Student: The target is glutathione S-transferase GST-6.0 from Gammaproteobacteria: MKLYYSSGACSLAPHIILAECGEKYTLEKVDLQNKKTESGKDFLLINMKGYVPALELNNKEILTEVGVILQYIAHQHPAAQLVAESNSFEHYKMLEWLSFISSEIHKNFGSLFAPQIPETYVEMIKAKINNRLKVLEQALEGKQYLFANRFTILDAYLFTVLRWAHHLKIPVENFAAVTDYFSRIKERPSVKQAMQEEGLIKP

The starting antibody Fv, numbered sequentially along each chain, is: VH: EVQLQQSGAELVKPGASVKLSCTASGFTSIAYYAHWVKQRPEQGLEWIGRILPANGEIKYDPKFQGKATITADTSSNSAYLQLSSLTSEDTAVYYCSREDIISSREYWGQGTLVTVSA VL: DIQMTQSPSSLSASLGGKVTITCKASQDIFKYLAWYQHKPGKGPRLLIHYGSESQPGIPSRFSGSGSGRDYSFSISNLEPEDIATYYCLQDKEGYTFGGGTKLEIK

Co-folded model of the target and the binder:
Amino acid sequence: MKLYYSSGACSLAPHIILAECGEKYTLEKVDLQNKKTESGKDFLLINMKGYVPALELNNKEILTEVGVILQYIAHQHPAAQLVAESNSFEHYKMLEWLSFISSEIHKNFGSLFAPQIPETYVEMIKAKINNRLKVLEQALEGKQYLFANRFTILDAYLFTVLRWAHHLKIPVENFAAVTDYFSRIKERPSVKQAMQEEGLIKP
Amino acid sequence: EVQLQQSGAELVKPGASVKLSCTASGFTSIAYYAHWVKQRPEQGLEWIGRILPANGEIKYDPKFQGKATITADTSSNSAYLQLSSLTSEDTAVYYCSREDIISSREYWGQGTLVTVSA
Amino acid sequence: DIQMTQSPSSLSASLGGKVTITCKASQDIFKYLAWYQHKPGKGPRLLIHYGSESQPGIPSRFSGSGSGRDYSFSISNLEPEDIATYYCLQDKEGYTFGGGTKLEIK
């Protein structure tokens, strides 16, 4: 499999899962300013939406969208227990969290980069993110992982979006359970491997 | 390799204006702050302000409000600092930097000397 | 307005030695503190961010610690290339540099 990525972007989530399950993968960096891959290809021909991640399968088919890619990779490695059994009630409870992370956290961080956004909307978006962190604080209280007391695709995605809070001055320090959780997931071997491969931390 | 190239030294008269430039090469992120920093002779570093080019958000240190104007041009991968109503207090080296919000990497230009001389 | 008090203003040390520089903020900055190295004729170089997190490519002999209002930066096994001025920077609210510490090797 080939993962199209940008250092520290939401593509880090599927990168972590590829490393966690021991999948064979290659990486291709995307210049998001010029919409070019590092091999010189027009990225818009790979994903017309112009976003990373994009996952090229061995048969050359392309999957896009973080949540879709995470589930696809996880279902290829059921022994790793990164996703619940398809069509089970537990799987739908995971999809609830996946949708929440995508629409309530990831999307709100992305909106802070919208062209010519009014300052009042920036403050409203930051307040909304802060309110969603309160939900996560309650959900993570007394837990090591977001779901099912084990590392799953949800933790890879949540870790990835939480990394952005520091540089956007979202006051994560007000949320002890979220902070402890982030520090714990950061030390996982698959997370370190993915971050090292993206140049985010030292080897 | 990421490089920030700043415009050349400026010798200007009091009361004039000057516009400095900072152009990035090898920089691929769209989520970044472009910063400007001042250093007067034999003095420390002072933060002037920053711009987030993706959305146009700008923040200045209060000391530079009205003195400095920061702009960006994403098509040329450049940021600019304009200084107005120059005085001898504006004689300094001016640095640009880019803070990549997503990767936490930071890059700096070589500095531009502005000399305000009657 | 967050003020930063950096100490000492200058420092002299021997090769192979260890030095420590401190910064105190006027209020809690929640580890939003960075350490920079600045050499004449070059742009500043970010060494440490978020109180203690090293940038990629920075030697392990550079370290940072602290919380709340009180932060420290240390260089162990001093080398000649460490001759520079060092600055802390808070970025909790706005951006404020410390006054700087000029390091000399004797």

Nothing here is measured in a lab, so every structure and effect is a prediction.

The first trial is A to E at heavy-chain position 54, in CDR-H2, where alanine rests against target F113. What is the expected affinity change?

Tutor: A large decrease, with no reliable binding pose. A long, charged side chain probably fits poorly beside that hydrophobic ring.

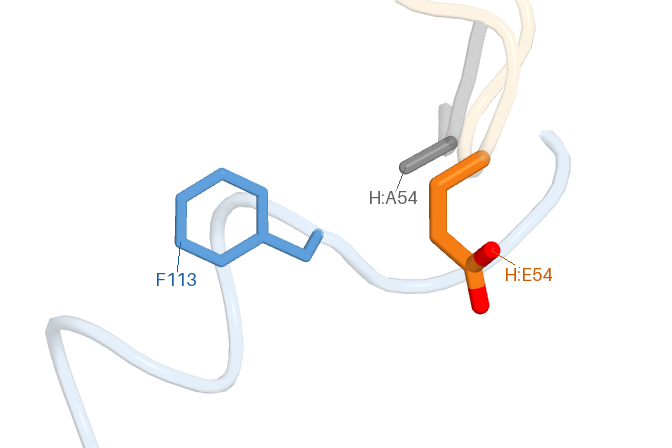
Heavy-chain A to E at position 54 near target F113, with the old side chain gray, the new one orange and the target blue. Dashes in these pictures mark polar contacts in a single prediction; a bond that most other predictions lack is treated as absent in the text.

Student: Heavy-chain N55 contacts target F113 and I117 and hydrogen-bonds to the backbones of L112 and Q116. Is N to L at position 55 neutral for binding?

Tutor: No, it's predicted to be very detrimental, and placement becomes uncertain. Branched, nonpolar leucine may be awkward so near the target's polar backbone.

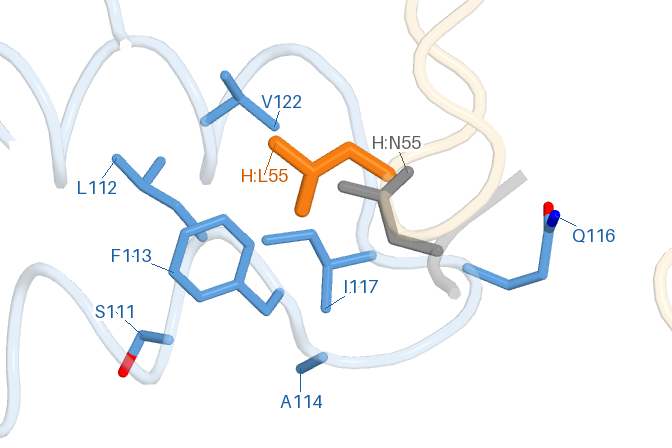
Heavy-chain N to L at position 55, with target L112, F113, Q116 and I117.

Student: In CDR-H3, heavy-chain S104 touches and hydrogen-bonds to target H167. Is S to D at position 104 a predicted improvement on the running best?

Tutor: No, roughly equal. Aspartate keeps those contacts and adds a salt bridge to target R163, while light-chain I58 loses a backbone hydrogen bond to target K202. The starting design stays.

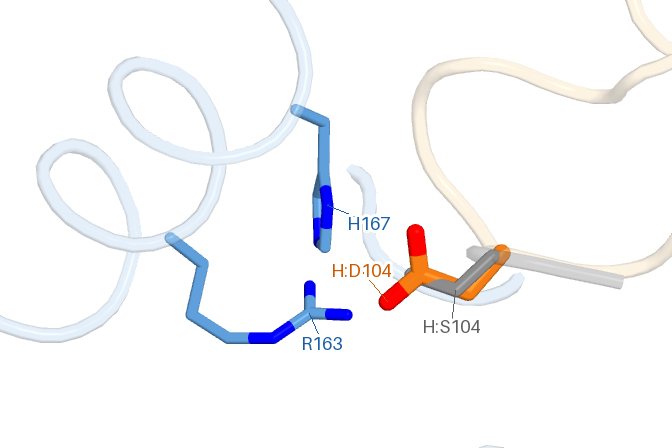
Heavy-chain S to D at position 104, with target R163 and H167.

Student: Heavy-chain I101 lies against target F113, H167 and L168. What affinity change is expected from I to N at position 101?

Tutor: A large decrease, leaving no trustworthy pose. This largely hydrophobic patch presumably needs a nonpolar partner, and burying an amide is costly.

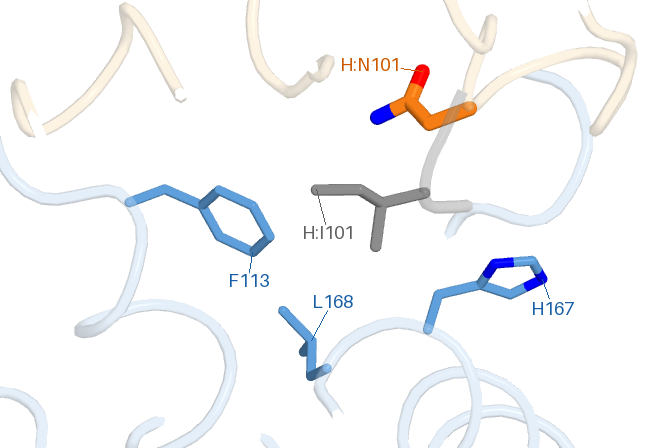
Heavy-chain I to N at position 101, overlaid on the earlier pose, with target F113, H167 and L168.

Student: Heavy-chain S103 only grazes target S7, R163 and L200. Is S to K at position 103 neutral?

Tutor: No, it's very detrimental to predicted binding, and the complex cannot be placed confidently. There may be too little room for lysine.

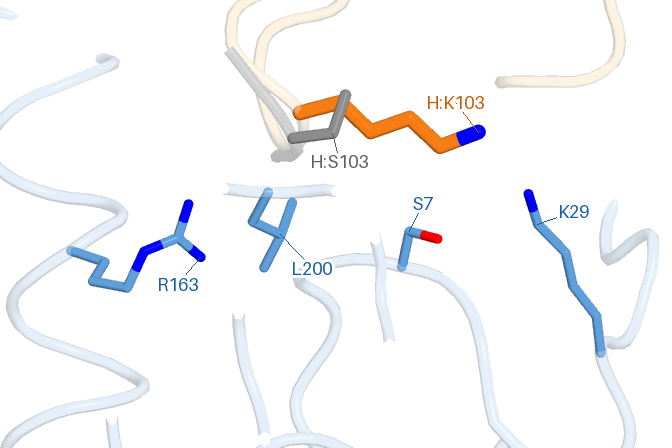
Heavy-chain S to K at position 103, with target S7, K29, R163 and L200.

Student: In CDR-H1, heavy-chain Y32 brushes target Q33. Does Y to S at position 32 improve on the running best?

Tutor: No, it's a predicted step backward. Serine makes no lasting target contact, and heavy-chain S104 stops packing against target H167, although heavy-chain N77 gains a hydrogen bond to target Q33. The ring may help support the binding loops.

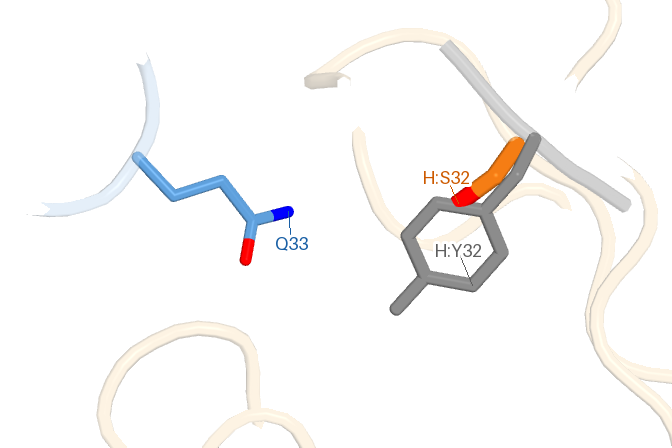
Heavy-chain Y to S at position 32, with target Q33.

Student: Heavy-chain S104 still hydrogen-bonds to target H167. What is the expected affinity change for S to E at position 104?

Tutor: A large increase, making this the running best. Glutamate forms a salt bridge with target R163 and lies against H167. Heavy-chain Y33 and E99 also engage target H167, and heavy-chain N55 gains a backbone hydrogen bond to target I117, though the bond to K202 goes.

Aspartate made the same bridge without benefit, so charge alone isn't enough. Glutamate's extra carbon plausibly lets the surrounding loops settle better.

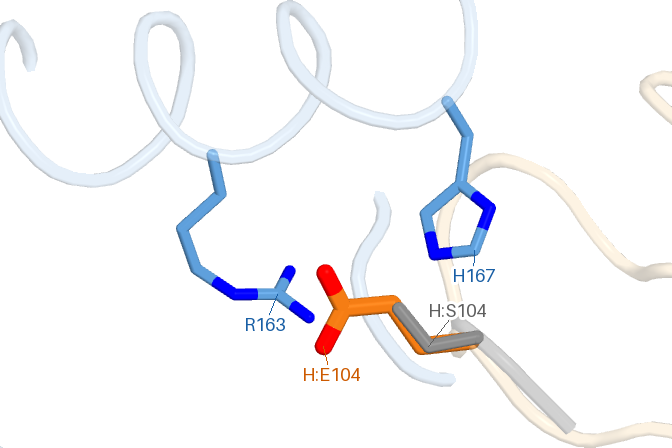
Heavy-chain S to E at position 104, with target R163 and H167.

Student: With heavy-chain E104 carried forward, is K to Y at light-chain position 31 neutral? This CDR-L1 lysine just reaches target H166.

Tutor: No, it's predicted to be strongly detrimental. Tyrosine finds no consistent partner, and light-chain S54 leaves target K202. These small changes don't explain so large a loss.

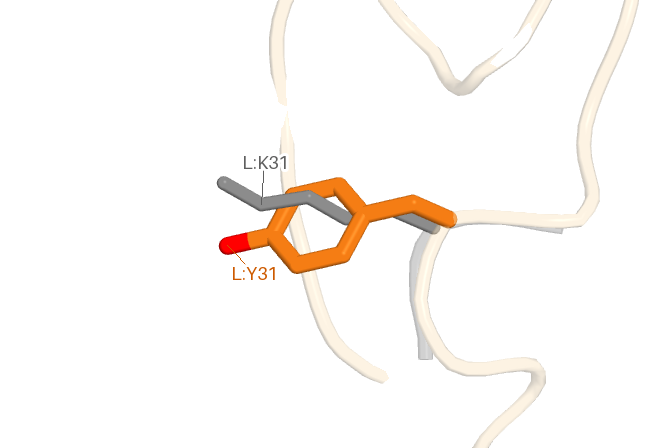
Light-chain K to Y at position 31, with no target residue close enough to draw.

Student: Heavy-chain N55 contacts target L112, F113, Q116 and I117. Is N to S at position 55 a predicted improvement?

Tutor: No, roughly equal, so asparagine stays. Serine loses the hydrogen bond to target L112 but keeps the packing and the backbone bonds to Q116 and I117. The lost bond looks dispensable; given leucine's result, a compact, polar side chain seems to matter more.

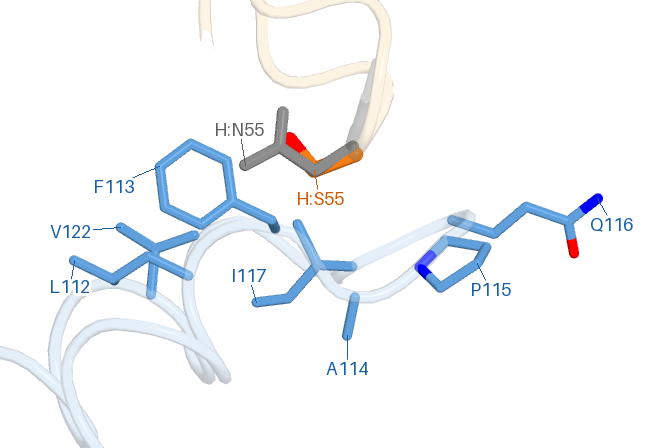
Heavy-chain N to S at position 55, with target L112, F113, Q116 and I117.

Student: In CDR-L2, light-chain P56 sits against target I201. What affinity change is expected from P to I at position 56?

Tutor: A decrease. Isoleucine touches both target L200 and I201, but heavy-chain Y33 loses its hydrogen bond to target H167, and light-chain Y32 leaves target E173. Proline's rigidity may help keep the interface aligned.

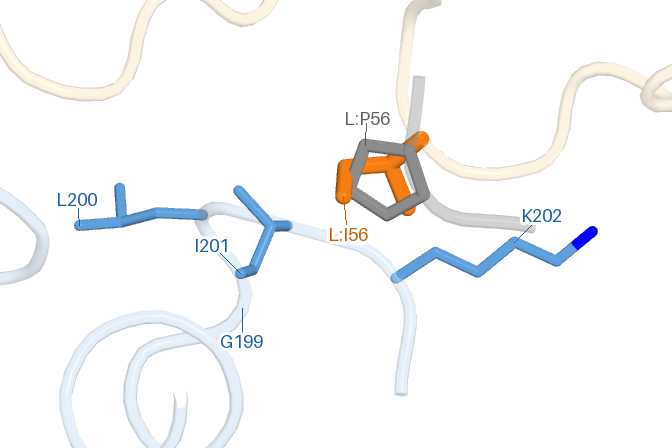
Light-chain P to I at position 56, with target L200 and I201.

Student: Heavy-chain S103 now nestles against target S7. Is S to E at position 103 neutral?

Tutor: No, predicted binding suffers greatly. Glutamate hydrogen-bonds to target S7, touches L200 and forms a salt bridge with K29. However, heavy-chain S29 loses its bond to target Q33, and light-chain S54 and P56 lose their packing. Long side chains of both charges fare badly here, which suggests size is the problem.

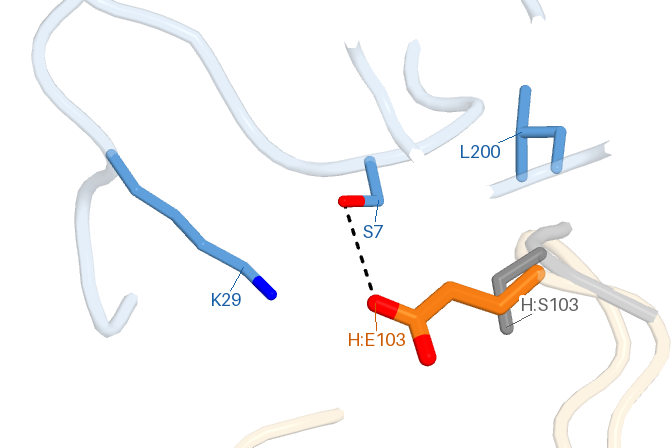
Heavy-chain S to E at position 103, with target S7, K29 and L200.

Student: In CDR-L3, light-chain K92 forms a salt bridge with target E173. Does K to Y at position 92 improve on the running best?

Tutor: No, it's a large predicted step backward. Tyrosine holds no stable target contact, and heavy-chain R50 comes near the like-charged target K169. Light-chain Y50 picks up a hydrogen bond to target E173, but that apparently cannot replace the charge pair.

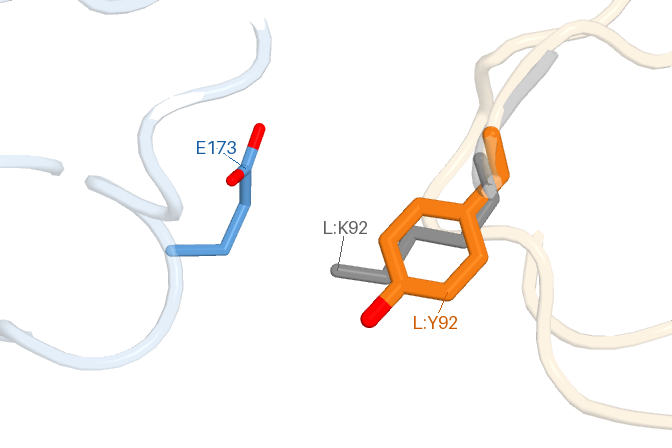
Light-chain K to Y at position 92, with target E173.

Student: Heavy-chain I102 contacts target G8, A9 and W164, with a backbone hydrogen bond to R163. What is the expected affinity change for I to F at position 102?

Tutor: An increase, giving a new running best. Phenylalanine keeps all those contacts and also reaches target F113, probably filling this hydrophobic space more fully. Elsewhere, heavy-chain N77 bonds to target Q33, and light-chain I58 regains target K202.

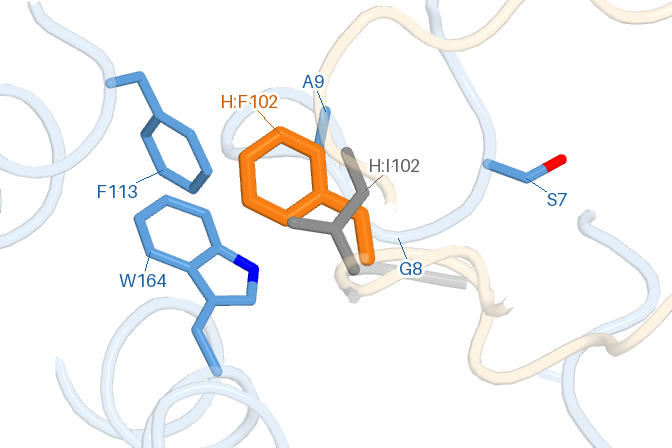
Heavy-chain I to F at position 102, with target G8, A9, F113 and W164.

Student: With heavy-chain F102 also carried forward, is F to H at light-chain position 30 neutral? That ring lies against target E173.

Tutor: Yes, predicted neutral, so the running best stands. Histidine keeps the contact, suggesting either ring serves, although light-chain Y32 leaves target E173 and heavy-chain N77 loses its bond to target Q33.

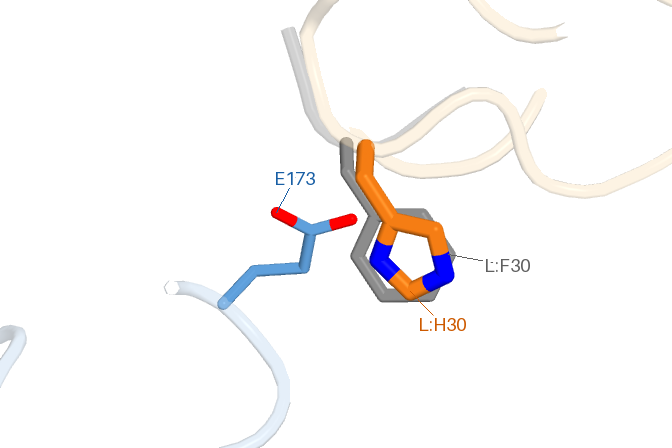
Light-chain F to H at position 30, with target E173.

Student: Heavy-chain F27 skims target Q33. Is F to T at position 27 a predicted improvement?

Tutor: No, a step backward. Threonine grazes target D31 and Q33, but heavy-chain T28 and S29 lose their backbone hydrogen bonds to target Q33, and heavy-chain I30 leaves target L32. A new salt bridge between heavy-chain E57 and target K126 doesn't compensate. The phenylalanine likely holds CDR-H1 in shape.

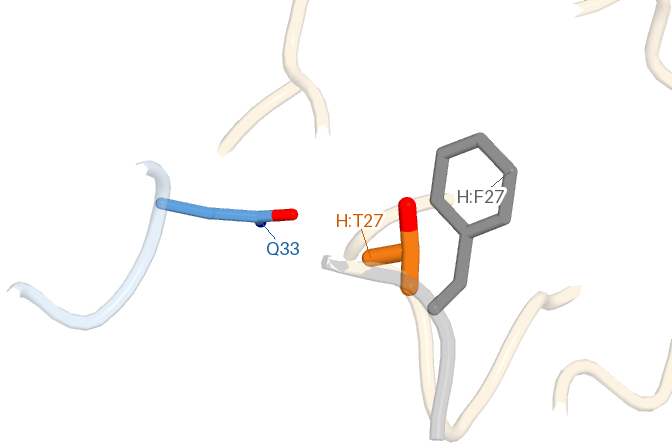
Heavy-chain F to T at position 27, with target Q33.

Student: Heavy-chain R98 makes only glancing contact with target Q33. What affinity change is expected from R to N at position 98?

Tutor: None to speak of, so arginine stays. Asparagine has no persistent target contact, and heavy-chain T28 and I30 lose contacts with target L32, apparently at little cost.

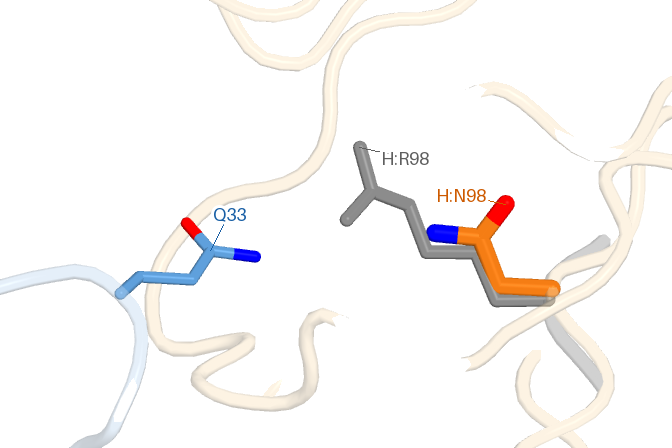
Heavy-chain R to N at position 98, with target Q33.

Student: Which design is best overall?

Tutor: The one with two heavy-chain substitutions, S to E at position 104 and I to F at position 102. It has a confidently modelled interface and is predicted to bind far better than the start: VH: EVQLQQSGAELVKPGASVKLSCTASGFTSIAYYAHWVKQRPEQGLEWIGRILPANGEIKYDPKFQGKATITADTSSNSAYLQLSSLTSEDTAVYYCSREDIFSEREYWGQGTLVTVSA VL: DIQMTQSPSSLSASLGGKVTITCKASQDIFKYLAWYQHKPGKGPRLLIHYGSESQPGIPSRFSGSGSGRDYSFSISNLEPEDIATYYCLQDKEGYTFGGGTKLEIK

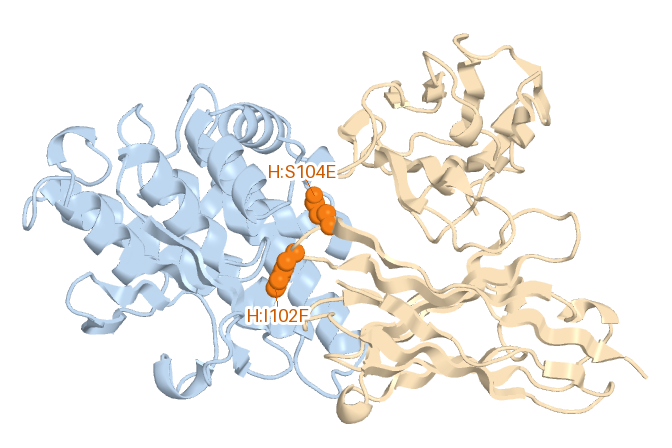
The final complex, with the target pale blue, the binder pale orange and the substituted side chains as orange spheres.

Student: What does this target want from a binder?

Tutor: The predictions favor a hydrophobic CDR-H3 center: isoleucine at heavy-chain 101 against target F113, H167 and L168, and phenylalanine at 102 against target F113 and W164. Heavy-chain 104 does best with glutamate paired to target R163. On the light chain, they favor lysine at 92 opposite target E173, along with K31 and P56.

They also favor compact side chains at heavy-chain 54, 55 and 103, with 55 polar, and aromatic rings at heavy-chain 27 and 32, probably as loop supports. Avoid charged or polar replacements at heavy-chain 54 and 101 beside target F113, long side chains at heavy-chain 103, and new local contacts that come at the expense of the wider interface.